The target is a DUF1795 domain-containing protein.

Target sequence: MEKSLDNNGYIDFPFPATTNEDGSVNPCGFDLTQQPERIDEIKAGNDSENMRRLLEEVNLQEGLFMTLACDRQQREDSVCGFIDIAFRPDVLHTHDEAEQLEARFEHYLGCQESQHEMPAGSLVNYARAVLDWGWSPLHLRQQRYEKVTVRFYCQQPEDAEWCFDHLRHFLVSWYPSWRCRQG

Starting minibinder sequence: GKFEDNKDLAKKLARKLKRVSIDDEISIRIVGFLLKPLFKFMSEEDQKKLIDYLKKNSKKENLEKALEYAQ

Structures and outcomes alike are computed predictions, with no laboratory measurement behind them.

With K16A and S21A in place, the binder is predicted to fall far short of the starting design, which remains the current lead. Its K16, in helix 1, lies against target A129, L131 and D132 and hydrogen bonds to the A129 backbone, while the backbone of loop residue S21 bonds to target N125. The variant cannot be placed reliably, and this step does not separate the two mutations.

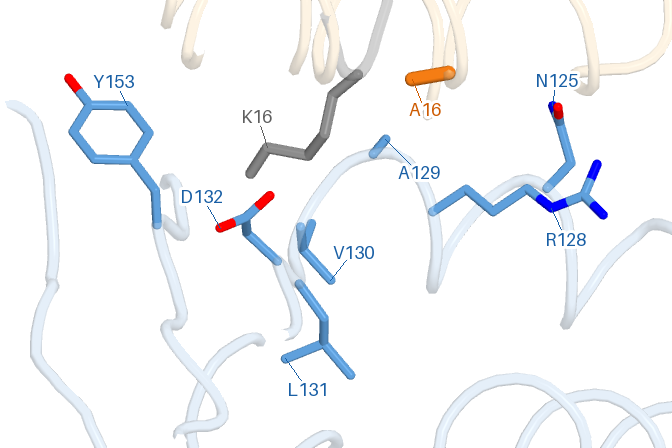
K16A overlaid on the earlier pose near target A129, L131 and D132, with the old side chain gray, the new one orange and target residues blue. The close-ups each come from a single predicted structure, whose polar contacts are dashed; the text goes by what most predictions agree on, which may be fewer bonds.

In the second step, S21A alone is set against the current lead, and its predicted binding is far inferior. No dependable pose emerges. Alanine could still make the backbone hydrogen bond to target N125, so the contacts do not explain the loss.

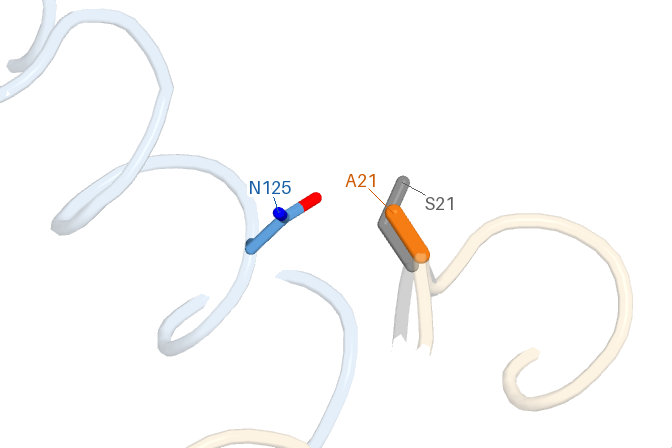
S21A beside target N125.

Together, K2H, L9Y, K16L and K36H are predicted to make the binder bind much worse. In the lead, K2 forms a salt bridge with target D6, L9 rests on target Y153, K16 bonds to target A129, and K36 has no lasting contact. Lost polar contacts or crowding at Y153 could be responsible, but the variant has no reliable pose to inspect.

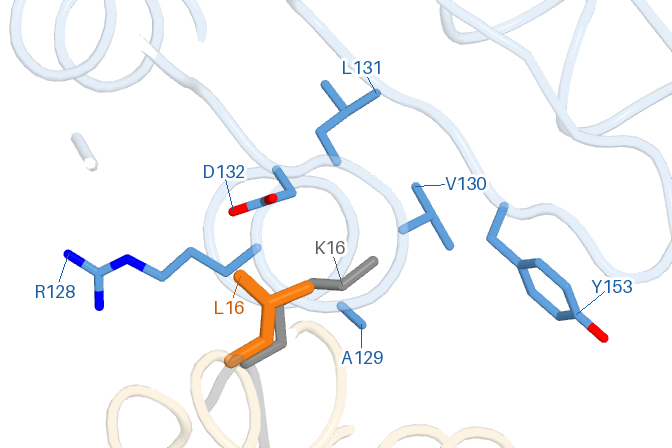
K16L near target A129, L131 and D132.

Predicted binding worsens greatly with K16Q and L34K. Binder Q16 bonds to the backbone of target L131 instead of A129. In helix 2, L34 lay against target A129 and Y153, and the lysine hydrogen bonds to both backbones, while binder I30 loses target V130. The new bonds may not repay the cost of bringing a charge into a largely nonpolar patch.

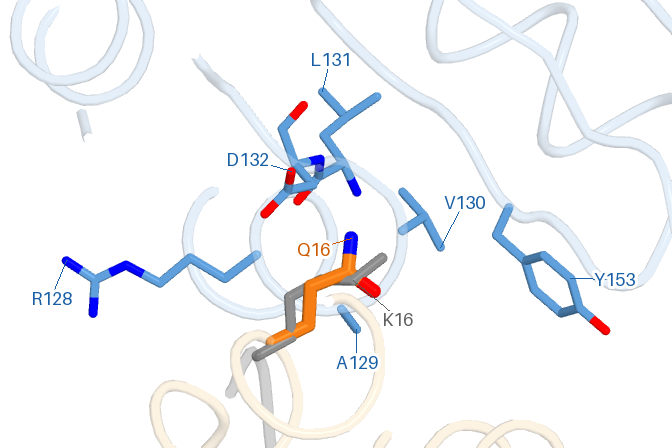
K16Q near target A129, L131 and D132.

For R19K, V20L, I30W and P37L, the expected affinity declines steeply from the current lead. Binder W30 adds target Y126 to that position's contacts with A129 and V130, and L37 meets target S78 where proline met Y153. However, binder positions 19 and 20 disengage, giving up salt bridges to target E102 and E106 and packing around R128. These losses plausibly outweigh whatever the larger ring offers.

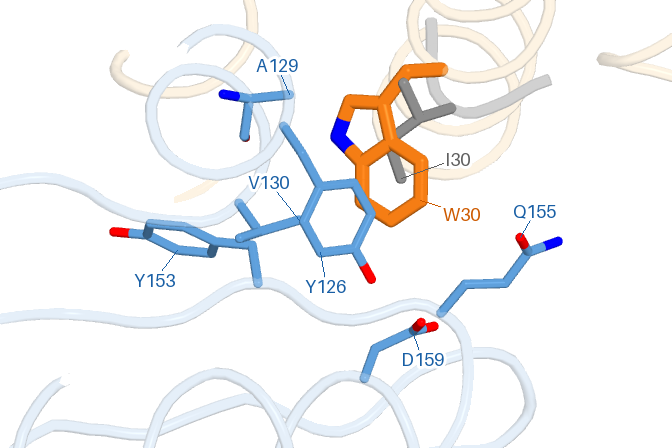
I30W near target Y126, A129 and V130.

In the variant carrying E4D, K12F, S21A and D23Y, the binder's modelled hold is stronger, and it becomes the current lead. Binder K12, in helix 1, paired with target D132 but sat near the like charge of R151. Phenylalanine removes that repulsion and lies against both residues and target Y153. Binder Y23 gains contact with target N125, D4 forms a salt bridge with target R75 instead of R151, and F3 settles on target C80 and G81. No single mutation can take the credit. S21A, so damaging alone, is accommodated here and keeps its backbone bond to N125.

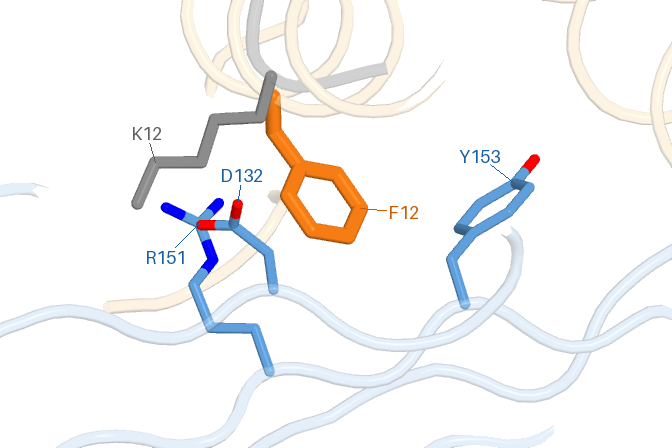
K12F with target D132, R151 and Y153.

With K16A alone added, the binder is predicted to underperform this new lead by a wide margin. Alanine still touches target A129 but loses the hydrogen bond to its backbone and the contacts with target V130 and D132. The pose shifts and binder F3 leaves target C80 and G81, suggesting that the lysine helps position this version of the binder.

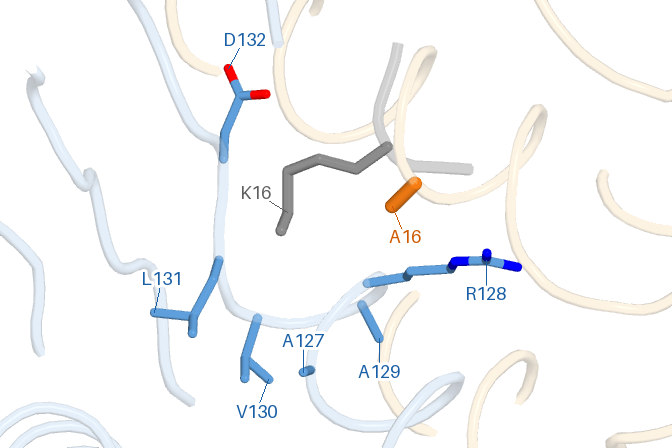
K16A near target A129, V130 and D132.

A variant with F12H, K16R, R19N and F33V is compared with the current lead, and its computed binding is far inferior, with no trustworthy pose. The mutations alter the helix 1 face that covers target R128, A129 and D132, and shrink the helix 2 ring that lies on target S78, Y153, C154 and Q155. Disturbing both helices may remove too much support.

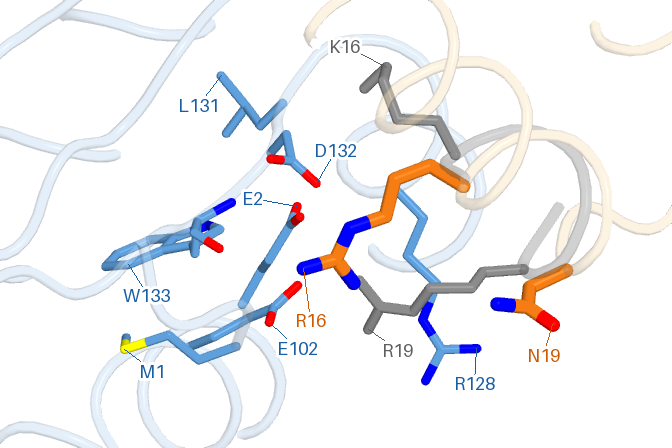
K16R and R19N overlaid on the earlier pose near target E102, R128 and D132.

Pairing D8E with K16A is predicted to make the binder bind better, and both mutations are carried forward. Binder D8 had no stable contact, whereas the longer glutamate reaches from helix 1 to form a salt bridge with target R151. As in the seventh step, A16 touches target A129 and binder F12 spreads onto target V130 and L131. Only D8E distinguishes the two variants, so it accounts for the rescue, perhaps by steadying the helix at a different point.

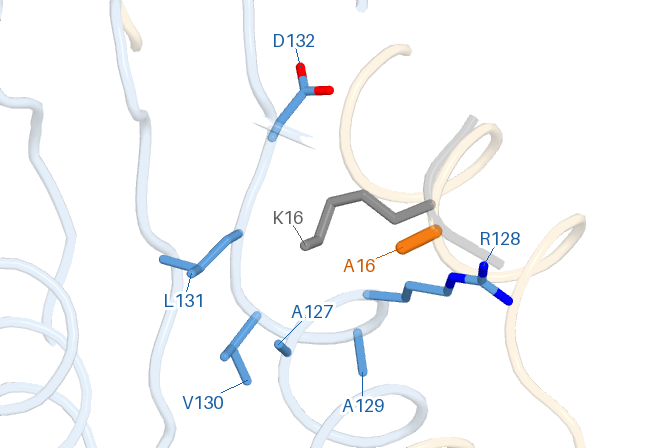
K16A beside target A129, V130 and L131.

Modelled binding worsens sharply with K2R, F12E, R19K and L34N, and the binder's position becomes uncertain. Its K2 only grazed the target, but F12 covered target V130 to D132 and R151 to Y153, R19 bonded to the backbones of target R128 and L131, and L34 rested on target A129. Replacing the ring with a negative charge beside D132 is a likely contributor, though it is not tested alone.

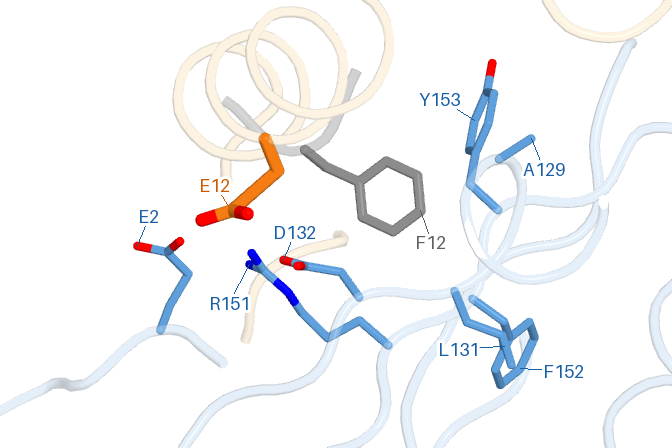
F12E overlaid on the earlier pose near target D132, R151 and Y153.

For P37F, predicted affinity drops far below that of the current lead. The compact proline in binder helix 2 sits against target Y153, and the variant finds no convincing pose. There may be no room for a phenyl ring, or the helix may need the shape that proline imposes.

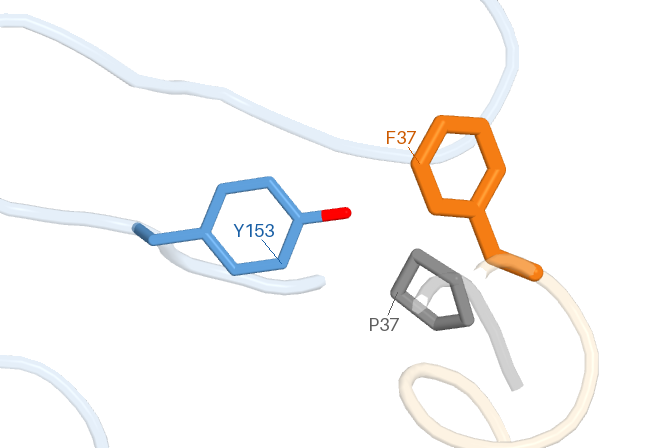
P37F overlaid on the earlier pose beside target Y153.

In the M42A variant, the binder's predicted hold is stronger, making it the current lead. This loop position has no persistent target contact before or after. Elsewhere, binder F12 gains contact with target F152, R19 trades its salt bridge with target E102 for one with D132, and the bridge from binder E8 to target R151 disappears. The effect seems indirect, and the contacts do not establish its cause.

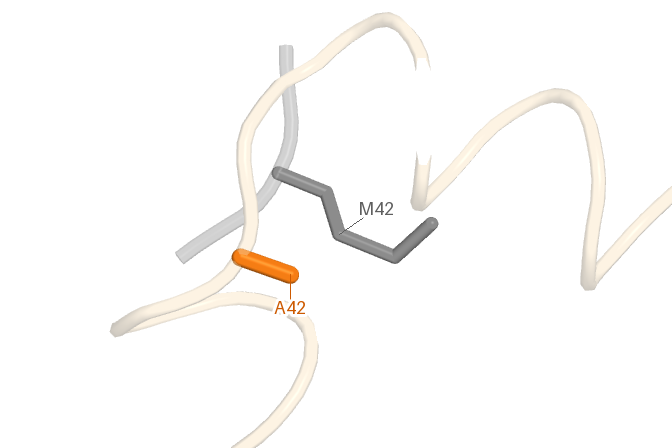
M42A, with no target residue close enough to be drawn.

With L9D in place, the binder is expected to perform far below the current lead. Its L9, in helix 1, lies against target Y153, and the variant cannot be positioned with confidence. Aspartate is shorter, charged and costly to strip of water, which probably makes it a poor partner for this aromatic surface.

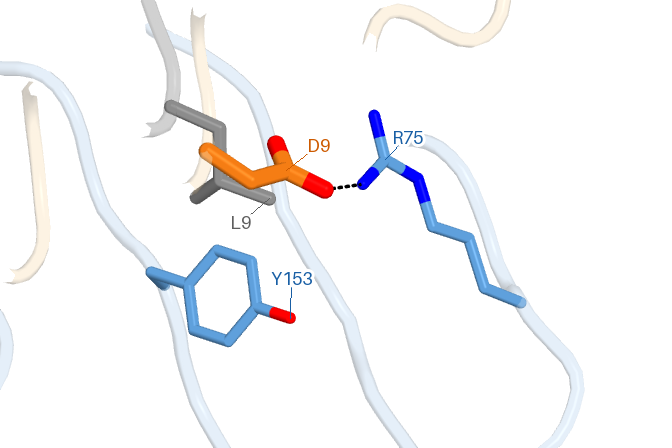
L9D near target R75 and Y153.

Set against the current lead, the variant with F3D and F12P shows far inferior predicted binding. Binder position 3 lets go of target C80, G81 and R151, the broad footprint of position 12 shrinks to target D132, and the pose moves. Losing both rings probably matters, and proline may also distort helix 1.

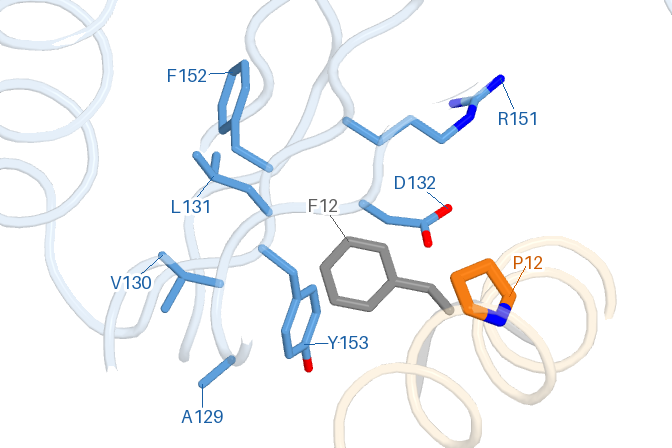
F12P near target D132, R151, F152 and Y153.

L13I and Y23E together are predicted to make the binder bind worse. Position 13, in helix 1, loses target Y153, and loop position 23 loses target N125. Isoleucine branches closer to the backbone than leucine and may fit less well, while glutamate lacks the flat face of tyrosine. Salt bridges to target R151 and E102 return as the one from binder R19 to target D132 goes, an exchange that does not appear to compensate.

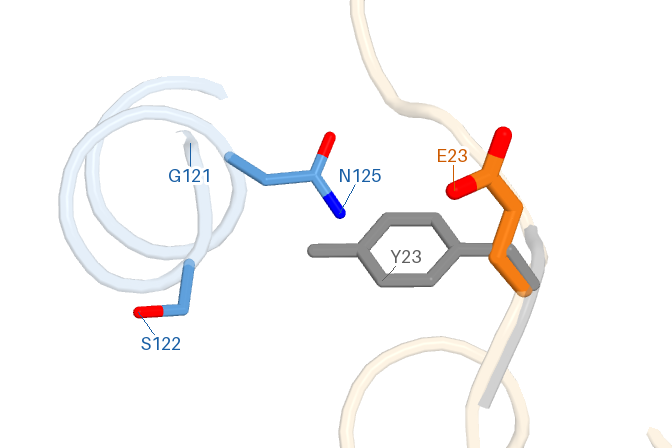
Y23E near target G121, S122 and N125.

Computed binding is greatly worsened by G1N, A16L, A21L and I30R. Binder position 1 stays marginal, and L16 reaches target V130 and L131, but binder F12 loses those same residues, as though the two compete for space. Binder L21 drops the backbone bond to target N125. R30 only brushes target A129 where isoleucine also covered Y126 and V130, consistent with a patch unsuited to charge.

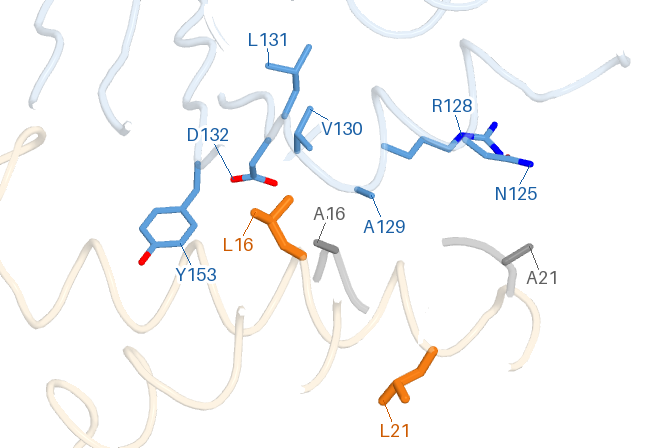
A16L and A21L near target N125, A129, V130 and L131.

For L13I, Y23E, I30G and Q47T, predicted affinity shows a large decline from the current lead. Binder positions 13 and 23 disengage as before, G30 gives up target Y126, A129 and V130, and position 47, in helix 3, makes no stable contact either way. The loss exceeds that from L13I and Y23E alone. Glycine, which removes the side chain and can loosen a helix, is the likelier cause, although Q47T cannot be excluded.

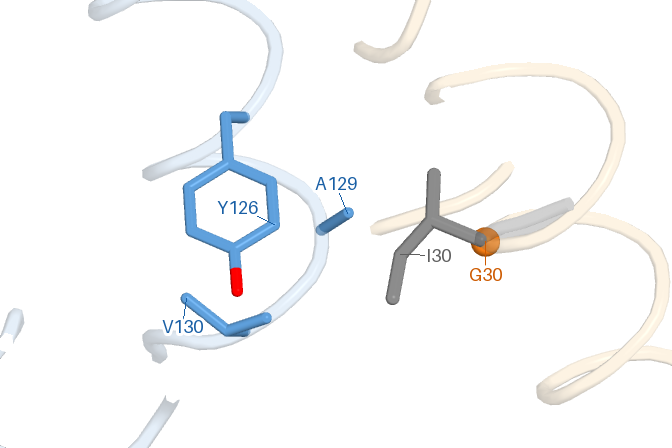
I30G with target Y126, A129 and V130.

The best design overall is the lead from the twelfth step, which carries E4D, D8E, K12F, K16A, S21A, D23Y and M42A. It is predicted to bind far better than the starting design, and its interface is modelled with confidence.

Final sequence: GKFDDNKELAKFLARALKRVAIYDEISIRIVGFLLKPLFKFASEEDQKKLIDYLKKNSKKENLEKALEYAQ

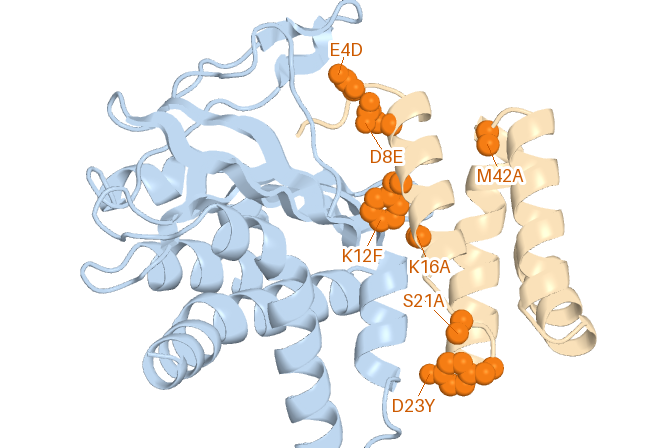
The whole final complex, with the target pale blue, the binder pale orange and side chains that differ from the start as orange spheres.

Against this target, the predictions favor closely fitted nonpolar side chains over the target's N125 to D132 and R151 to Q155 stretches. On the binder, this means aromatic rings at positions 3, 12, 23 and 33, with F12 spanning both stretches. Binder L9, L13 and P37 surround target Y153, while V20, I30 and L34 gather around target A129. Single mutations support L9 and P37, whereas the case for the others rests on contacts and combined mutations.

Among polar features, the favored designs keep binder R19 beside target R128 and a backbone hydrogen bond from position 21 to target N125. Alanine is favored only in context, at position 16 alongside E8 and at position 21 alongside D4, F12 and Y23. The predictions also favor alanine at position 42, away from the interface. They disfavor a charge at binder position 9 and a bulky ring at 37, as well as combinations that put charges at 3, 23, 30 or 34, glutamate or proline at 12, or glycine at 30.